# A helical minibinder against the AP complex sigma subunit

The target is the sigma subunit of an AP complex from Dikarya. Its site sets aromatic and aliphatic side chains on a helical surface beside a strand and loop rich in basic residues. The chemical problem is to cover the greasy groups while accommodating the charges and backbone polarity next to them. All structures and binding effects here are computed, so they are plausible estimates rather than measurements.

Target sequence: MLRWLLVQNRQGKTRLAKFYVPFDDDEKVRLKGEVHRLVAPRDQKYQSNFVEYRNYKVVYRRYAGLFFCVCIDANDNELAYLEAIHLFVEVLDSFFGNVCELDLVFHFYKVYAILDEIFLAGEIEETSKITVLNRLDQLERLE

Starting binder, 70 residues: GLSFPARLYLSIVRALRAGMPAEEIYEHYEDVLDPEQRRIFRRIGSEYLHLVKAGDEPAIKRALRELARQ

Predicted structure:
């Protein structure tokens, strides 16, 4: 199961956070720092996009100076979640036109809507870029 | 472009109209803003948030113009 999703910049500043299981505030602060220290120094050329984190796995990708990270159970399919992260980034890029850090800050309600189309209750819900973008077009019309 | 306070208020207005709970909006901005920006966010919340719930479009537009001058 997906436990959390986190997007951080190079300095470890949070730009997006979603928690699918309960965490208290102290745990959230701690895991944000631990994840940054875990993924930021890794060499993508020589190391995989998967890293052990406690009894879980962190799956991550770098895009546009941001680290897109998800935490999954040890027996989950990390390749499926890697593809889901890619889909999320592709949809963001299509929707915003070269997505950047500030889009996540000021347009977060749309970003969370995109996220919820792809992940529902800790499960991968949608894998089609076209389907996600069509649903977002409907939300834009209601605004 | 818009000033930072005006951009922030517009973002809050759009999120509320999209149906996002106010608690999630507060959690987001408490997380992503620096301390100085959080002060502005909290002021905007206390002074202008009620206009959105009331659906007072002229007052929302006046608030945006006021914030744009800051």
């Amino acid at each position: 199961m997906l436990r959390w999703l986190l997007v951080q910049n190079r300095q470890g500043k949070t730009r997006l956070a979603k928690f699918y299981v309960p965490f208290d505030d102290d745990e959230k602060v701690r895991l944000k720092g631990e994840v940054h220290r875990l993924v930021a120094p890794r060499d993508q050329k020589y190391q995989s996009n998967f890293v052990e984190y406690r009894n879980y796995k962190v799956v991550y990708r770098r895009y546009a100076g941001l680290f897109f990270c998800v935490c999954i159970d040890a027996n989950d399919n990390e390749l499926a979640y890697l593809e889901a992260i890619h889909l999320f980034v592709e949809v963001l890029d299509s929707f915003f036109g070269n997505v950047c850090e500030l889009d996540l800050v000021f347009h977060f309600y749309k970003v969370y809507a995109i996220l919820d189309e792809i992940f529902l209750a800790g499960e991968i819900e949608e894998t089609s870029k076209i389907t996600v973008l069509n649903r977002l077009d409907q939300l834009e019309r209601l605004e | 472009g818009l000033s930072f306070p005006a951009r922030l208020y517009l973002s809050i207005v759009r999120a509320l109209r999209a149906g996002m709970p106010a608690e999630e909006i507060y959690e987001h901005y408490e997380d992503v803003l620096d301390p100085e920006q959080r002060r502005i966010f909290r002021r905007i919340g206390s002074e202008y948030l009620h206009l959105v719930k009331a659906g007072d479009e002229p007052a929302i537009k006046r608030a945006l113009r006021e914030l744009a001058r800051q």

Initially, the binder's first helix lies against target Phe106, Phe108 and Tyr109. Its second helix hydrogen-bonds to the backbone of target Val105 and Arg15 and forms salt bridges with target Lys28 and Lys32. Each step makes substitutions in the template, the best binder so far.

1. Ala15Ile/Val32Thr underperforms in silico. In the template, Ala15 of the first helix sits against target Phe108 and Tyr109, while Val32 of the second lies on target Thr14 and Arg15. The variant has no reliable pose. Crowding by isoleucine or the polarity of threonine could be responsible.

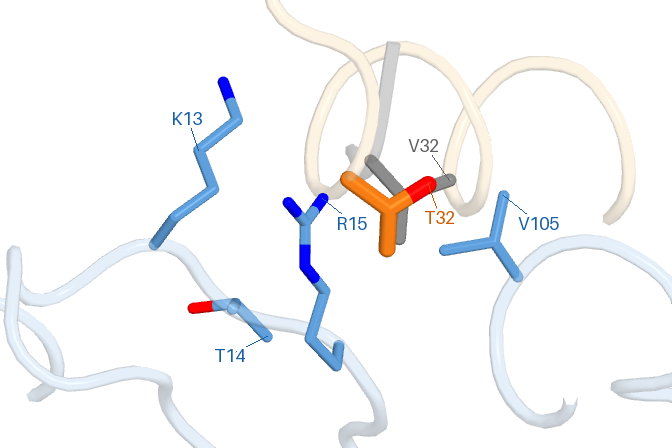
Val32Thr near target Lys13, Thr14, Arg15 and Val105, with the old side chain gray, the new one orange and target residues blue. Each close-up shows one of several predicted models, with close polar atoms joined by dashes; only those that persist from model to model count as bonds in the text.

2. Phe4Leu leaves predicted affinity essentially unchanged. Leucine takes over the contact with target Phe106, and binder Leu8 joins it. A nonpolar side chain apparently serves here without being aromatic. The template keeps Phe4.

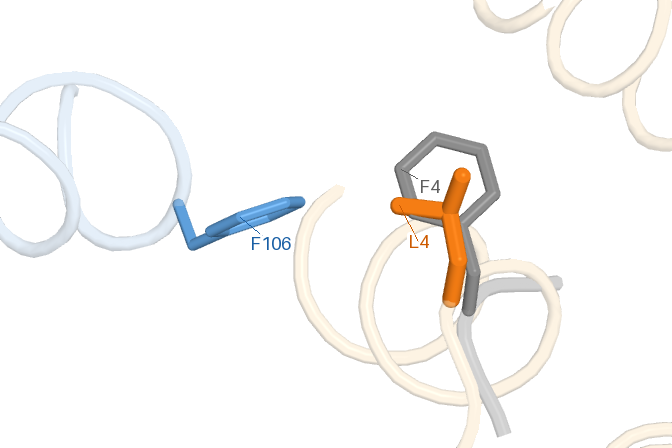
Phe4Leu beside target Phe106.

3. Glu27Gln/Asp31Leu performs on a par with the template in silico and is not retained. The second helix gives up its salt bridges to target Lys28 and Lys32. Gln27 finds no lasting partner, but Leu31 rests on target Phe19 and Lys28 and makes a backbone hydrogen bond to Lys32. Either the new contacts compensate or the ion pairs contribute little.

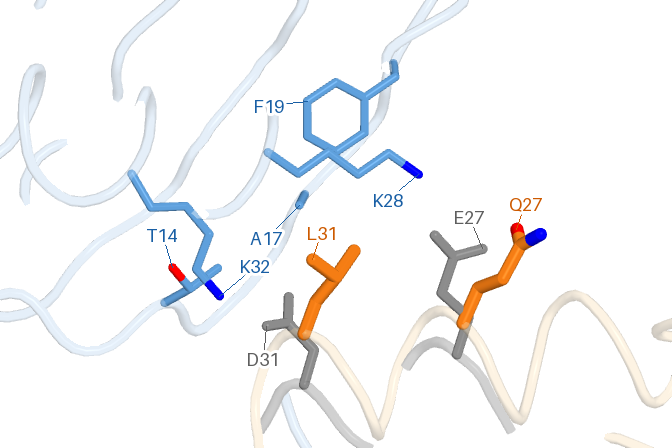
Glu27Gln/Asp31Leu with target Thr14, Ala17, Phe19, Lys28 and Lys32.

4. Tyr29Phe is predicted to stabilize the complex and becomes the template. Removing the hydroxyl costs a hydrogen bond to the backbone of target Val105, yet the ring stays on target Phe108, and binder His28 now packs against Val105. The hydroxyl may not have repaid the cost of shedding its water in these nonpolar surroundings.

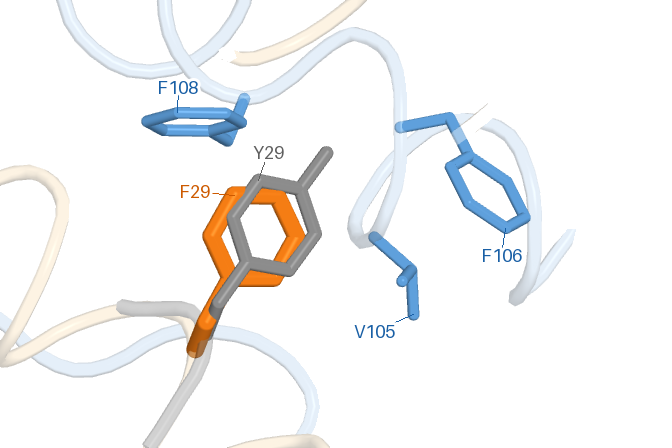
Tyr29Phe among target Val105, Phe106 and Phe108.

5. With Glu27Asp, predicted affinity holds about level, and the template stands. Glu27 now only grazes target Lys28, and the shorter aspartate has no persistent contact. Binder His28 gains a hydrogen bond and packing with target Tyr112, and binder Asp31 reaches target Ala17, without evident benefit. Position 27 seems peripheral.

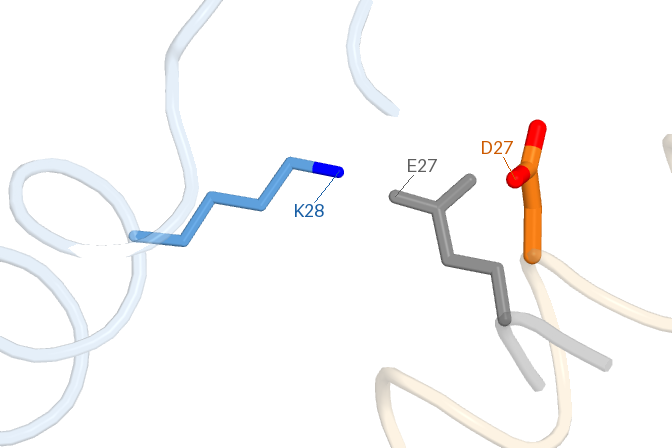
Glu27Asp and target Lys28.

6. Phe4Tyr/His28Glu underperforms severely in silico, with no dependable pose. The template's Phe4 covers target Phe106, while His28 hydrogen-bonds to the backbone of target Val105 and packs against Val105 and Phe108. Glutamate normally cannot donate a hydrogen bond and would bring charge to a greasy patch, although the added tyrosine hydroxyl may also matter.

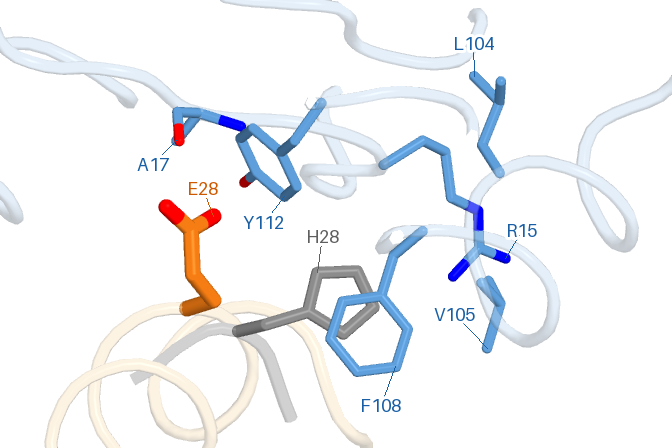
His28Glu overlaid on the earlier design's pose, with target Arg15, Ala17, Leu104, Val105, Phe108 and Tyr112.

7. For Arg7Glu/Glu24Arg, predicted affinity is higher, and both substitutions enter the template. Glu7 touches target Phe106 as arginine did. Position 24, previously without a steady partner, now places arginine near target Lys18, a pairing of like charges. Binder Val32 also picks up target Thr14. These contacts do not readily explain the gain, and neither substitution can be credited alone.

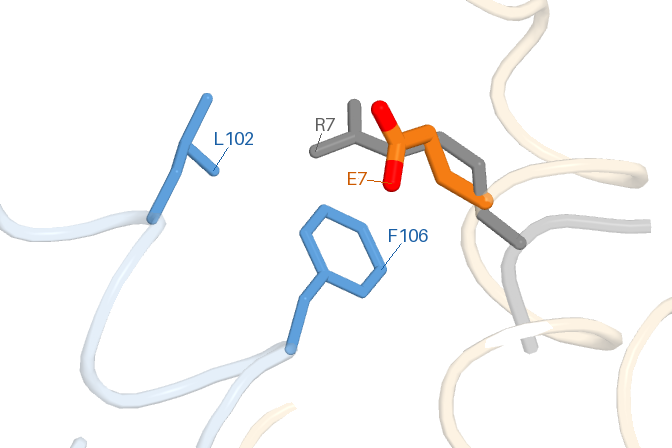
Arg7Glu near target Leu102 and Phe106.

8. Phe4Glu is predicted to destabilize the complex greatly. The ring that lay on target Phe106 becomes a carboxylate, and no trustworthy pose remains. Since leucine is tolerated here, the likely requirement is nonpolar surface, which a strongly hydrated acid supplies poorly.

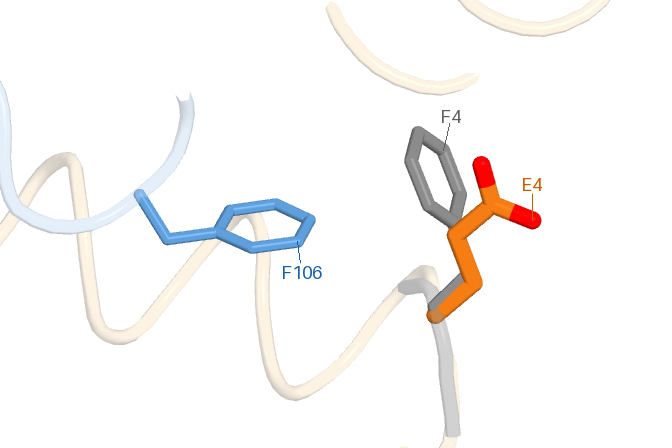
Phe4Glu superposed on the earlier design's pose, beside target Phe106.

9. Met20Phe outperforms the template in silico and replaces it. From the loop between the first two helices, methionine contacts target Phe108 and Tyr109. Phenylalanine keeps both and extends to target Tyr112. A broad, rigid ring probably covers this aromatic cluster better than a flexible thioether chain.

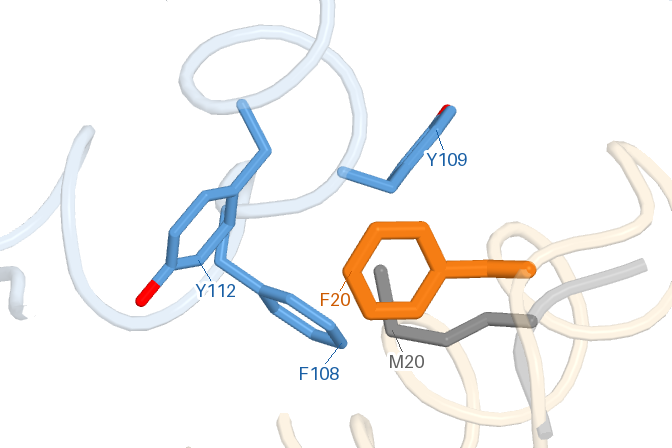
Met20Phe against target Phe108, Tyr109 and Tyr112.

10. Predicted affinity is much lower for Phe4Tyr/Phe29Ile. Tyr4 only brushes target Phe106, and Ile29 loses the hold that phenylalanine had on target Phe108. Binder Leu8 and Val32 also part from target Phe106 and Val105, respectively. New contacts, including a salt bridge from binder Asp31 to target Lys28, do not compensate. The hydrophobic center appears loosened, by either substitution or both.

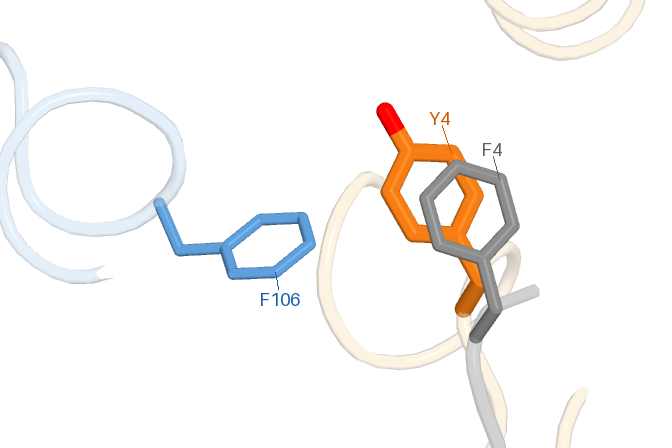
Phe4Tyr next to target Phe106.

11. Phe4Trp/His28Val falls far below the template in silico. Trp4 still meets target Phe106, but binder Leu8 no longer does. Val28 touches target Phe108 and Tyr112 while forfeiting histidine's packing and backbone hydrogen bond with target Val105. The salt bridge from binder Asp31 to target Lys28 appears again. The lost hydrogen bond and the bulk of the indole are both plausible causes.

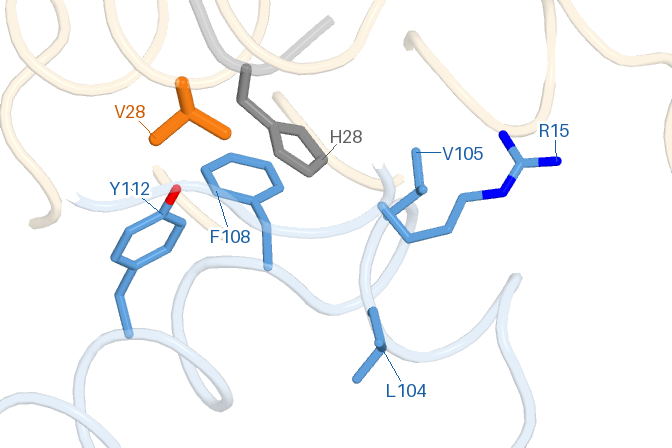
His28Val with target Arg15, Leu104, Val105, Phe108 and Tyr112.

12. Phe20Ile/Val32Tyr is expected to destabilize the complex sharply, and its pose is uncertain. Isoleucine replaces the ring spanning target Phe108, Tyr109 and Tyr112. Tyrosine replaces a valine that nestles among target Thr14, Arg15 and Val105 and makes a backbone hydrogen bond to Arg15. The first may cover too little, and the second may need too much room.

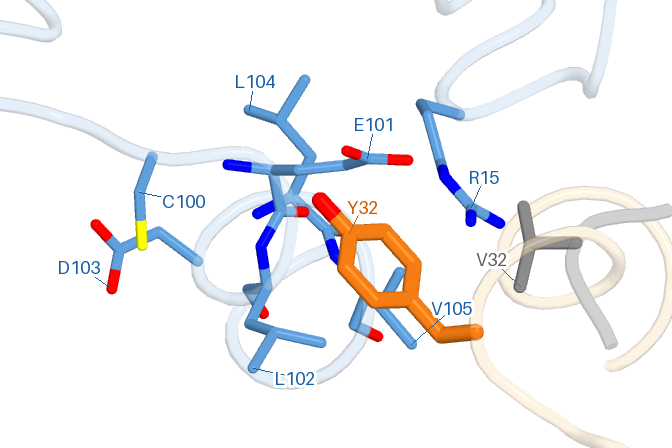
Val32Tyr placed on the earlier design's pose, with target Arg15 and the stretch from Cys100 to Val105.

13. Glu7Tyr/Arg24Phe underperforms by a wide margin in silico. Tyr7 maintains contact with target Phe106, and Phe24 exchanges the like-charge approach to target Lys18 for packing on target Tyr112. Binder Asp31 takes over target Thr14 from Val32, however, and binder Phe20 leaves target Phe108. The added rings may disturb better packing nearby.

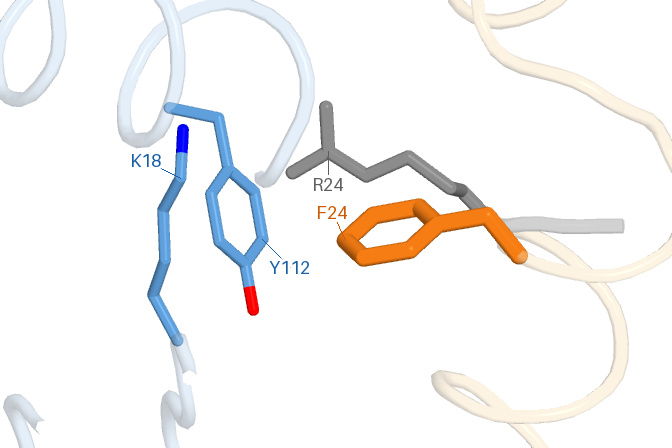
Arg24Phe with target Lys18 and Tyr112.

14. Leu8Arg gives a far lower predicted affinity. Leu8, one helical turn from binder Phe4, shares its contact with target Phe106, whereas the arginine variant has no well-defined pose. As at position 4, a charged group seems ill suited to covering this ring.

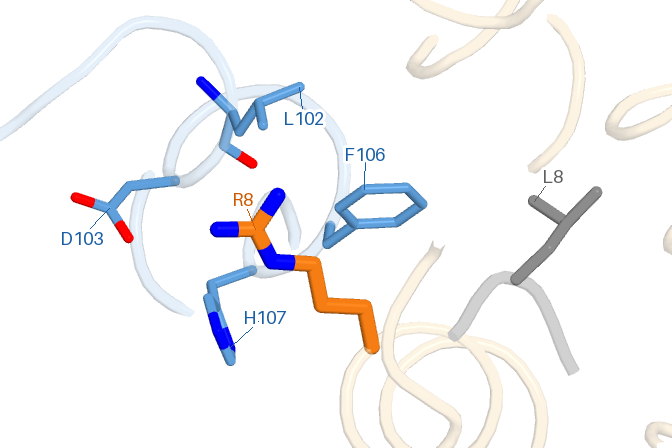
Leu8Arg overlaid on the earlier design's pose, near target Leu102, Asp103, Phe106 and His107.

15. Ala22Glu/Asp31Met is predicted to stabilize the complex and is carried forward. Position 22 has no lasting target contact before or after. Met31 trades the salt bridge to target Lys32 for packing on target Thr14, Leu16 and Ala17. Binder Leu33 gains a backbone hydrogen bond to target Lys13, although binder Arg38 approaches that same positive charge and Val32 leaves Thr14. Methionine may fit along the strand in a way that leucine in step 3 does not, but an indirect effect of Glu22 remains possible.

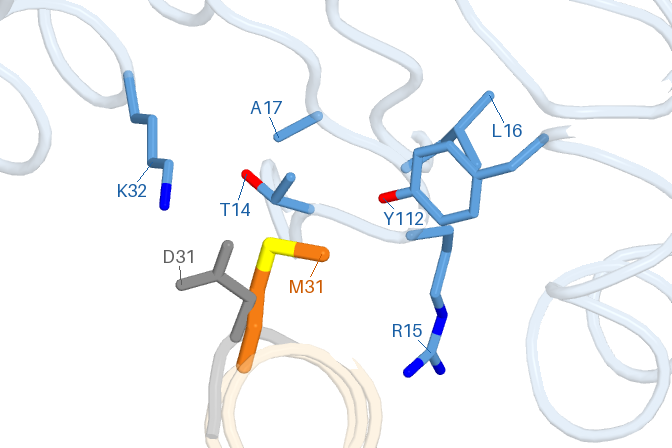
Asp31Met with target Thr14, Arg15, Leu16, Ala17, Lys32 and Tyr112.

16. Glu7Ile/Phe20Met underperforms in silico and is set aside. Ile7 still touches target Phe106, but binder Leu8 loses it. Met20 retains target Phe108 and Tyr109 and gives up Tyr112. This reversal agrees with step 9, though isoleucine may share the responsibility.

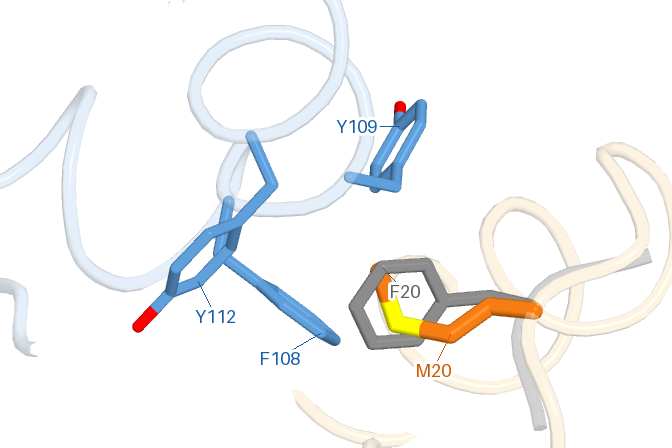
Phe20Met beside target Phe108, Tyr109 and Tyr112.

The best design is the template from step 15, carrying Arg7Glu/Met20Phe/Ala22Glu/Glu24Arg/Tyr29Phe/Asp31Met. It far outperforms the starting binder in silico, and its interface is predicted with confidence.

Final sequence: GLSFPAELYLSIVRALRAGFPEERIYEHFEMVLDPEQRRIFRRIGSEYLHLVKAGDEPAIKRALRELARQ

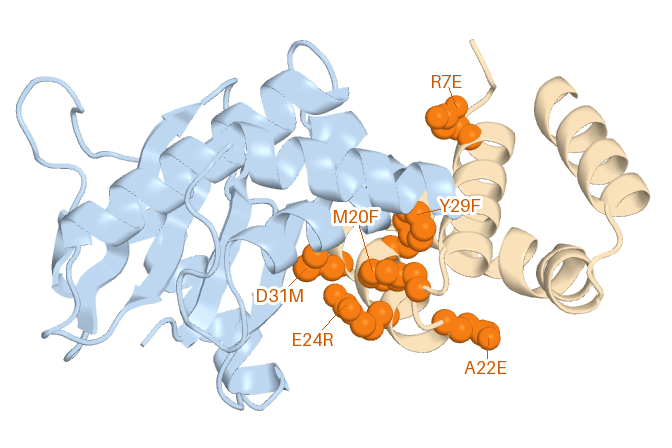
The whole final complex, with the target pale blue, the binder pale orange and side chains that differ from the start as orange spheres.

The predictions favor close nonpolar coverage of the target's helical patch. Around target Phe106, they favor phenylalanine or leucine at binder position 4 and leucine at 8, with Ser11 hydrogen-bonding to the target backbone. Phenylalanine at 20 spans target Phe108, Tyr109 and Tyr112, and phenylalanine at 29 covers target Val105 and Phe108, each supported by a single substitution. Binder Ala15 and Ile25 complete the packing on Phe108.

Evidence from paired substitutions is less direct. It favors histidine at binder position 28 for the backbone of target Val105, methionine at 31 and valine at 32 along the target strand, and the combination of Glu7 with Arg24. The starting salt bridges to target Lys28 and Lys32 appear dispensable. The clearest predicted liability is charge at binder positions 4 and 8. More tentatively, the predictions discourage tyrosine or tryptophan at 4, extra bulk at 15 or 32, and aromatic rings at 7 and 24 together.